The starting design was a 112-residue nanobody set against FabG, a 3-oxoacyl-[acyl-carrier-protein] reductase from Actinomycetes. All structures and binding outcomes here were computed, and none was measured.

Target: MGGFDRHADGLDILVNNAAIGNSRPIEEIDEEEHDRLFAVNVKAPFFLVKHGMTRLRDDGRVINISSGLARTAAMPHNMAYAMTKAALDVFSRDLSKVLGPRGITVNSVAPGLTTTDNTAAFLSTEAGRAMAEGISALGRVGAVDDIADVVAFLASDESRWVTGSWVDATGGSLT

Starting nanobody: EVQLVESGGGLVQAGGSLRLSCVASGITYLNYPMAWYRQPPGNERDWVATIFGEYITYADSVKGRFTVSRDNAKNTLYLQMNSLEPEDTATYYCWDFTYKIWGQGTLVTVSS

Predicted complex (target, then binder):
């Protein structure tokens, strides 16, 4: 679920981090699972921004947590999830034009395979860790801090010229 | 009624080759992530290889000698084992991470 995140320097920051995924072939996804994925991953962030836009300060930040799966077909059993992340990326791009006159930047951050609550079970196996380490150009499993540091940069004043961007934080797994 | 059935095991001389199959039944799927494991006599199951979408990863002990492939039309996962060594003697299992099930295993014996 997305929400507001406040920086120590007083900037208003909205981070949308939709948490639910899927791992079912297209033949097995029912309408309830599909609709739940879209409600959480697409609808909720859209309306959080709609209702929160007047509370965001000028020069603020919107950061949408996407996924490397929005840009690769390597995991086709995650297609419904990947579709929701692609939708969120379109939202980031178009929203950057809407909020740009207020000095607000809007970016997507795309993690790869990282150790999170959603991936911990698979990554705790030897098989999962070997897979993640083999996929990344940097040769290791991503950590939560690797993504958090990218988000912190995009929340900071140093990123003021970065907007409408899809920031690849996959550890080079899409190359 | 979801089942995995391994086959293709047998006795082979060192340096030889075998191809193992794991046929899934009771479901229609592109079944990733899936893995091959092996259990040497008197030991725990060891990871051999994983297929996860387009990505295939191997344990260091088999890299370069074993190859995983999948035939989705036949609902079958394969393990091609080349340059077999006596240390490869084990019962080989397939594992499905989605349904969390094992097959019954197929025995590979590599003689010197």

Residues are numbered sequentially along each chain, without an antibody numbering scheme. The nanobody bridged a target loop around A74 to H77 and a helical patch running from F122 to I135. On the loop, its Y32 (CDR1) hydrogen-bonded to the backbone of M75 and H77, and its E54 (CDR2) paired backbones with A74. Framework W47, CDR2 residues T50 and T57, and CDR3 residue F97 lay against the helical patch, while F52 and Y55 of CDR2 reached both regions.

The first trial introduced F52->V and F97->V, and the prediction was looser binding. F52 had rested against the target's M75, F122 and M131, and F97 against F122 and A127. The variant could not be placed reliably, perhaps because two short valines left too much of that greasy surface uncovered.

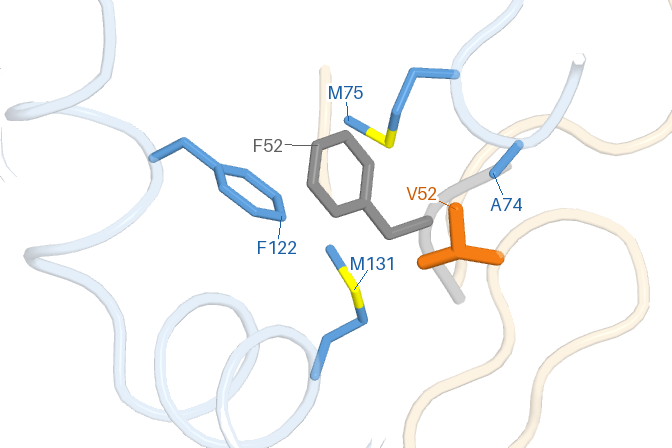
F52->V near the target's A74, M75, F122 and M131, with the old side chain gray, the new one orange and target residues blue. The close-ups each come from a single predicted structure, whose polar contacts are dashed; a bond that most other predictions lack is treated as absent in the text.

Trial 2 paired L30->E in CDR1 with E54->I in CDR2, which weakened predicted binding. L30 had only grazed the target's H77, while E54 had held A74 through its backbone. The pair moved a negative charge from one binder loop to another, but with no trustworthy pose, the contacts could not say why that hurt.

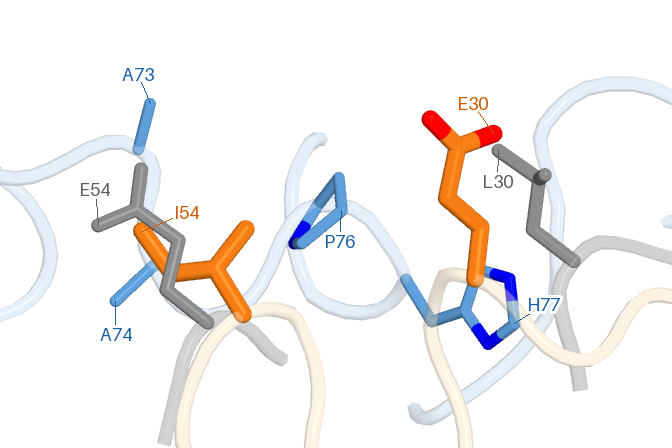
E54->I and L30->E, laid onto the earlier design's pose, near the target's A73, A74, P76 and H77.

After Y32->I, F52->G and T98->Y in trial 3, computed affinity was lower. T98 had made no lasting contact, but the other substitutions removed two engaged rings: Y32 with its hydrogen bonds to the target loop, and F52 between the target's methionines. Either loss might explain why the variant found no convincing position.

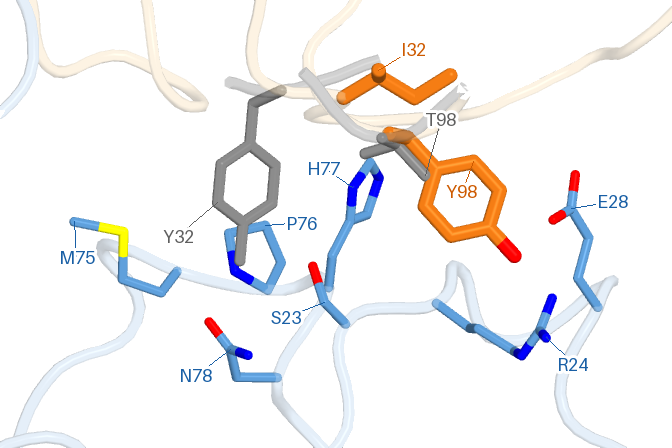
Y32->I and T98->Y, laid onto the earlier design's pose, with the target's S23, R24, E28 and M75 to N78.

With T28->I and E54->I applied in trial 4, predicted binding was enhanced, and this became the working design. The binder's T28 had brushed the target's E28, whereas I28 made no regular contact. I54 kept the backbone hydrogen bond to A74 and plausibly offered that alanine a better, nonpolar neighbor. CDR1 also shifted, with N31 gaining contact with the target's M75 and Y32 now only skimming S23. Since E54->I appeared in trial 2 as well, L30->E became the likelier culprit there.

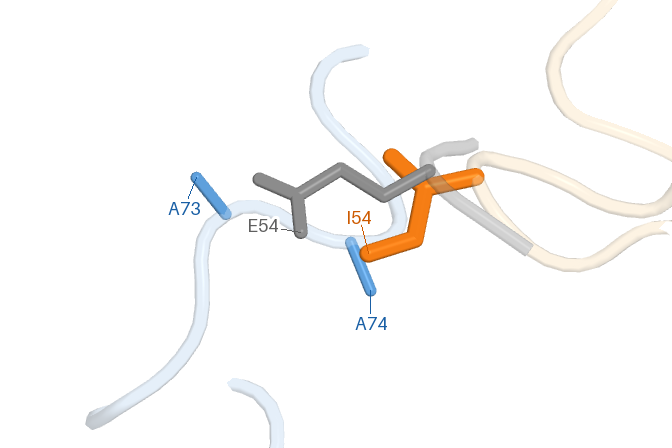
E54->I beside the target's A73 and A74.

In trial 5, the binder bearing T50->M and T57->S was predicted to engage the target less tightly than the working design. M50 met the same target residues as T50, F122 and M131, so its length brought no new partner. S57, lacking threonine's methyl group, lost A130 and scarcely reached M131, which may account for the decline.

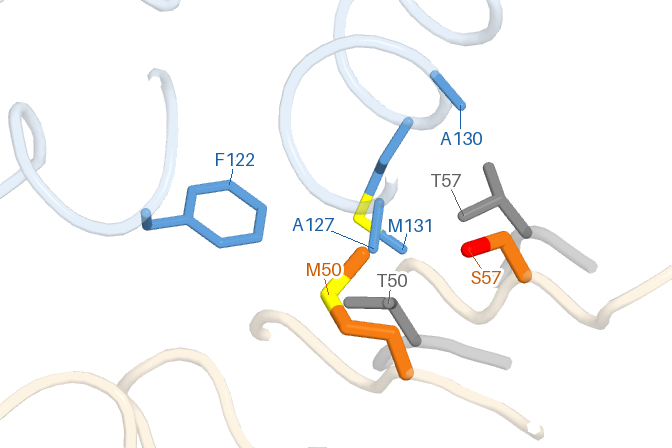
T50->M and T57->S with the target's F122, A127, A130 and M131.

Trial 6, Y32->H with F97->Y, was predicted to reduce affinity sharply. Y32 was by now peripheral, while F97 sat against the target's F122 and A127. An added hydroxyl could be awkward on that nonpolar surface, though the variant gave no dependable pose and the histidine could not be cleared of blame.

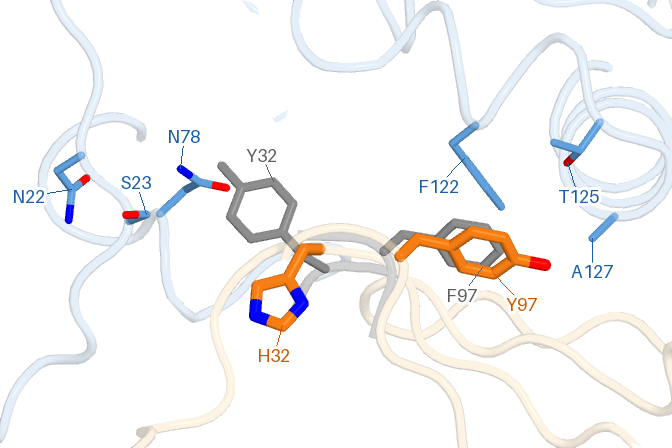
F97->Y and Y32->H with the target's N22, S23, N78, F122, T125 and A127.

When trial 7 introduced T57->M and F97->I, the model showed much looser binding. Both substitutions altered contacts with the helical patch, T57's with A130 and M131 and F97's with F122 and A127. The new side chains were hydrophobic, yet no reliable complex emerged, suggesting that shape mattered here as well as greasiness.

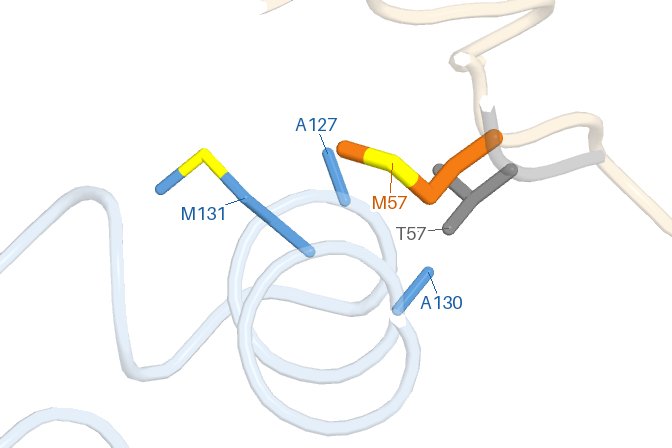
T57->M near the target's A127, A130 and M131.

Trial 8 combined N31->L in CDR1 with T50->Y and I51->Y in CDR2, and greatly weakened predicted binding. N31 had hydrogen-bonded to the target's N78 and the backbone of H77, which a leucine side chain cannot do. Tyrosine may also have been too bulky where T50 met F122 and M131, while I51 had been only marginally involved. The pose was too uncertain to separate these effects.

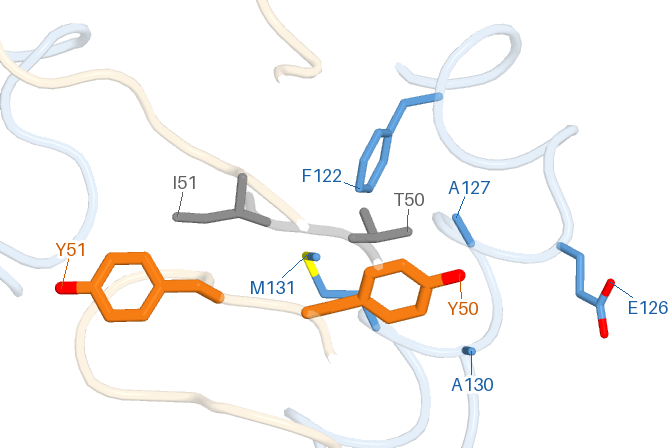
T50->Y and I51->Y with the target's F122, E126, A127, A130 and M131.

After Y29->S and Y55->F in trial 9, expected affinity was far lower, and the binder had no settled placement. Y29 had just brushed the target's H77, whereas Y55 had touched A74, M75, M131 and I135. Phenylalanine keeps that ring, and the missing hydroxyl had no identified hydrogen bond, so the contacts did not explain such a large drop.

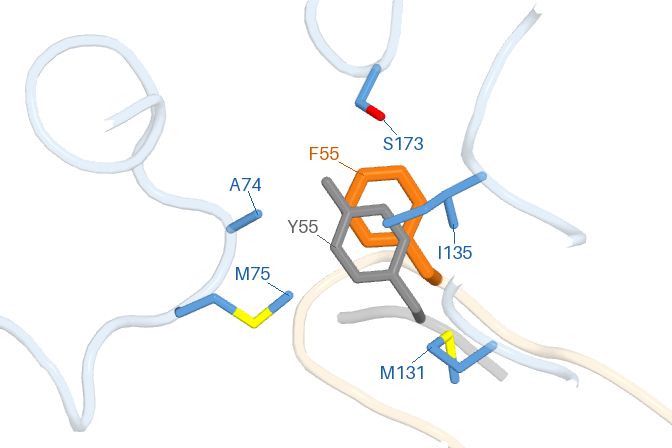
Y55->F among the target's A74, M75, M131, I135 and S173.

With F52->L and F97->M applied in trial 10, modelled binding was strongly reduced. F52 had been nestled among the target's M75, L113 and M131, and F97 against F122 and A127. No credible pose remained. Both replacements kept the hydrophobic character but gave up a flat ring, which may have mattered particularly next to the aromatic F122.

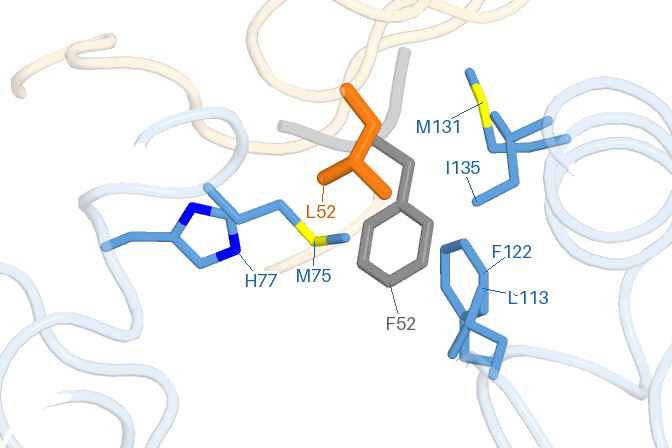
F52->L with the target's M75, H77, L113, F122, M131 and I135.

In trial 11, the binder bearing L30->T and T57->Q was predicted to engage the target more tightly, and it took over as the working design. Where L30 had hardly reached the target's H77, T30 lay against P76 and H77 and formed hydrogen bonds involving the backbone. Q57 retained A130 and M131, probably through the carbon stretch of its side chain. The new polar contacts were the most visible gain, though neither substitution was tested alone.

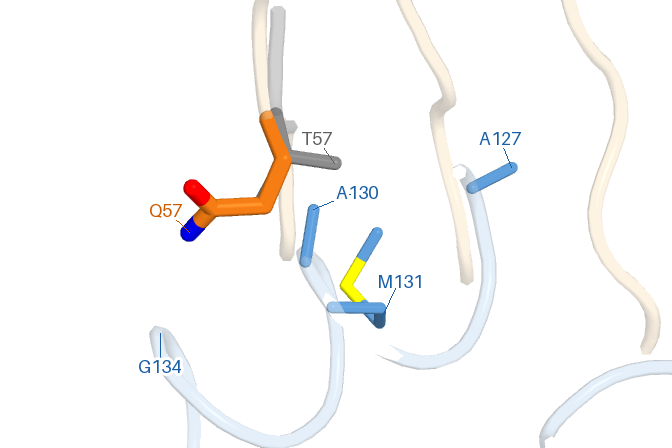
T57->Q beside the target's A127, A130, M131 and G134.

Trial 12, Y32->L with F52->M, was predicted to reduce affinity relative to the working design. L32 made fuller contact with the target's S23 than Y32 had, and the binder's F97 picked up T125. M52 kept M75 and M131 but let go of L113. With gains alongside that loss, the contacts offered no clear explanation.

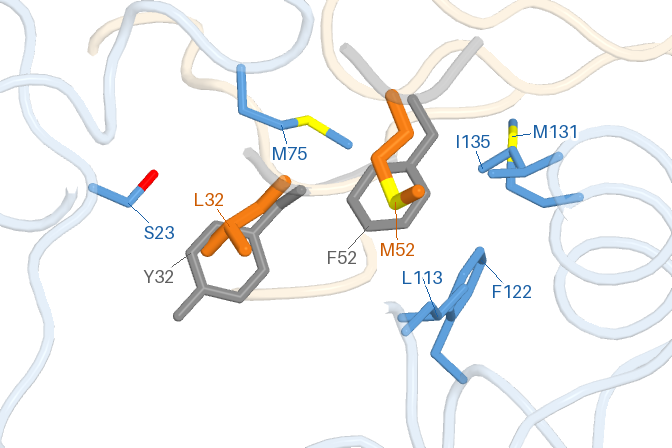
F52->M and Y32->L with the target's S23, M75, L113, F122, M131 and I135.

Introducing T30->M and Q57->T in trial 13 gave looser predicted binding. M30 lost threonine's hydrogen bonds and its contact with the target's P76, and only grazed H77, although the binder's Y29 moved against that histidine. T57 kept M131 but not A130. The design had apparently loosened its hold on both the loop and the helical patch.

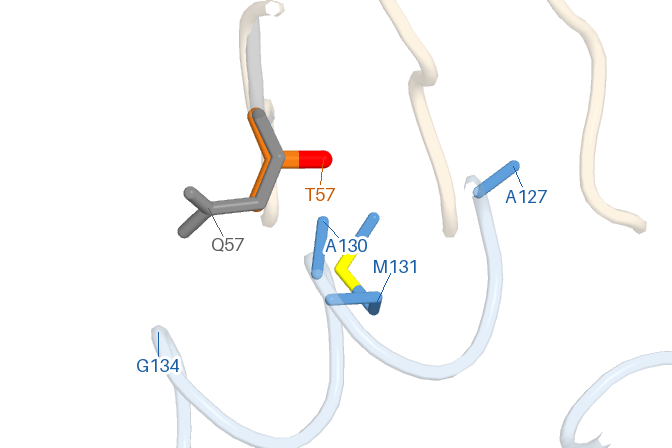
Q57->T beside the target's A127, A130, M131 and G134.

Trial 14 brought Y29->L and N31->D in CDR1 together with F52->M in CDR2, strengthening predicted binding, and all three were carried forward. L29 gave up Y29's contacts with the target's R24 and P25. N31 had been touching S23, M75 and N78, whereas D31 sat against M75 and H77 and hydrogen-bonded to the latter, as T30 receded. M52 again held M75 and M131 without L113, and the binder's Y55 lost M75. Because F52->M had also featured in trial 12, the CDR1 changes seemed the likelier source of the gain.

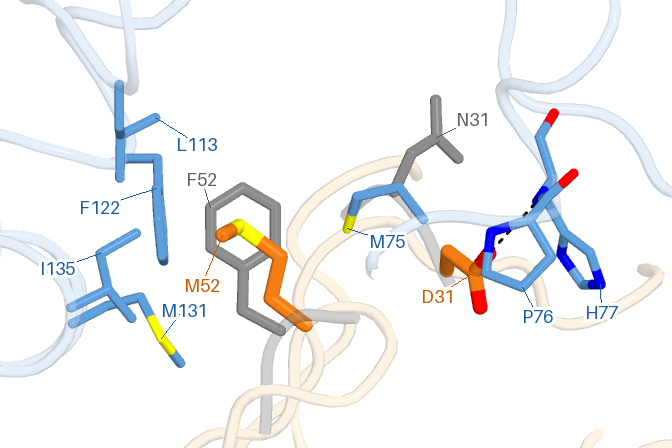
N31->D and F52->M with the target's M75, P76, H77, L113, F122, M131 and I135.

After T30->H, I56->W and F97->S in trial 15, computed affinity was much lower. Positions 30 and 56 touched the target only lightly, before and after, but S97 lost F97's contacts with F122 and A127. The binder's D31 also lost a backbone hydrogen bond to H77, and Y55 left M131. New contacts from L29 to H77, Y32 to S23 and W95 to F122 evidently did not compensate.

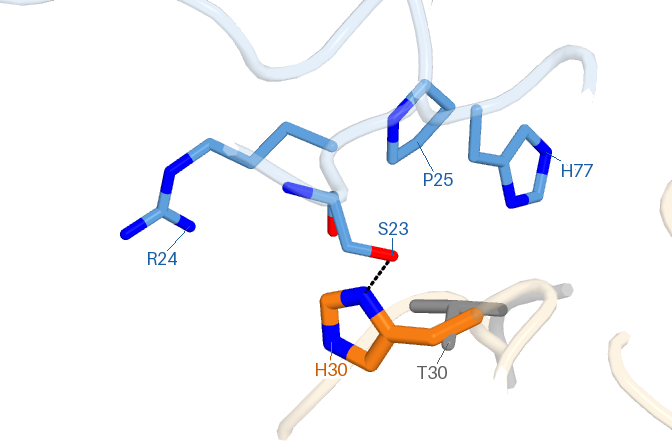
T30->H near the target's S23, R24, P25 and H77.

The best design overall came from trial 14 and carried T28->I, Y29->L, L30->T, N31->D, F52->M, E54->I and T57->Q. It was predicted to bind far better than the start, with moderate confidence in the modelled interface.

Final nanobody: EVQLVESGGGLVQAGGSLRLSCVASGIILTDYPMAWYRQPPGNERDWVATIMGIYIQYADSVKGRFTVSRDNAKNTLYLQMNSLEPEDTATYYCWDFTYKIWGQGTLVTVSS

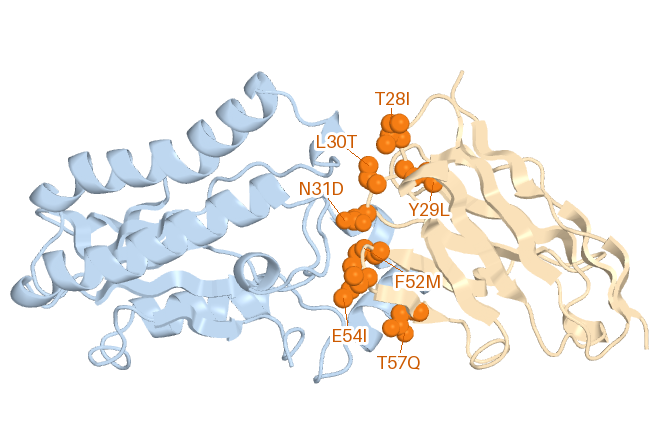
The whole final complex, with the target pale blue, the binder pale orange and side chains that differ from the start as orange spheres.

Substitutions always came in groups, so preferences at single positions remain inferences. On the target's loop, the predictions favored a small polar residue in CDR1 placed to hydrogen-bond with H77, first T30 and later D31. They also favored keeping the backbone pairing between binder position 54 and A74, with isoleucine a suitable side chain.

On the helical patch, they favored mostly nonpolar cover. The binder's W47 lay over E126, A127 and A130, while P33 and a compact T50 met F122. Methionine or phenylalanine at 52 spanned M75 and M131, Y55 linked A74 to M131 and I135, and glutamine at 57 reached both A130 and M131.

The most consistent preference was phenylalanine at 97, against the target's F122 and A127, since every variant that replaced it was predicted to bind worse. The predictions also argued, more tentatively, against small or branched residues at 52, bulk at 50, serine at 57, glutamate at 30, and replacing Y32 or Y55.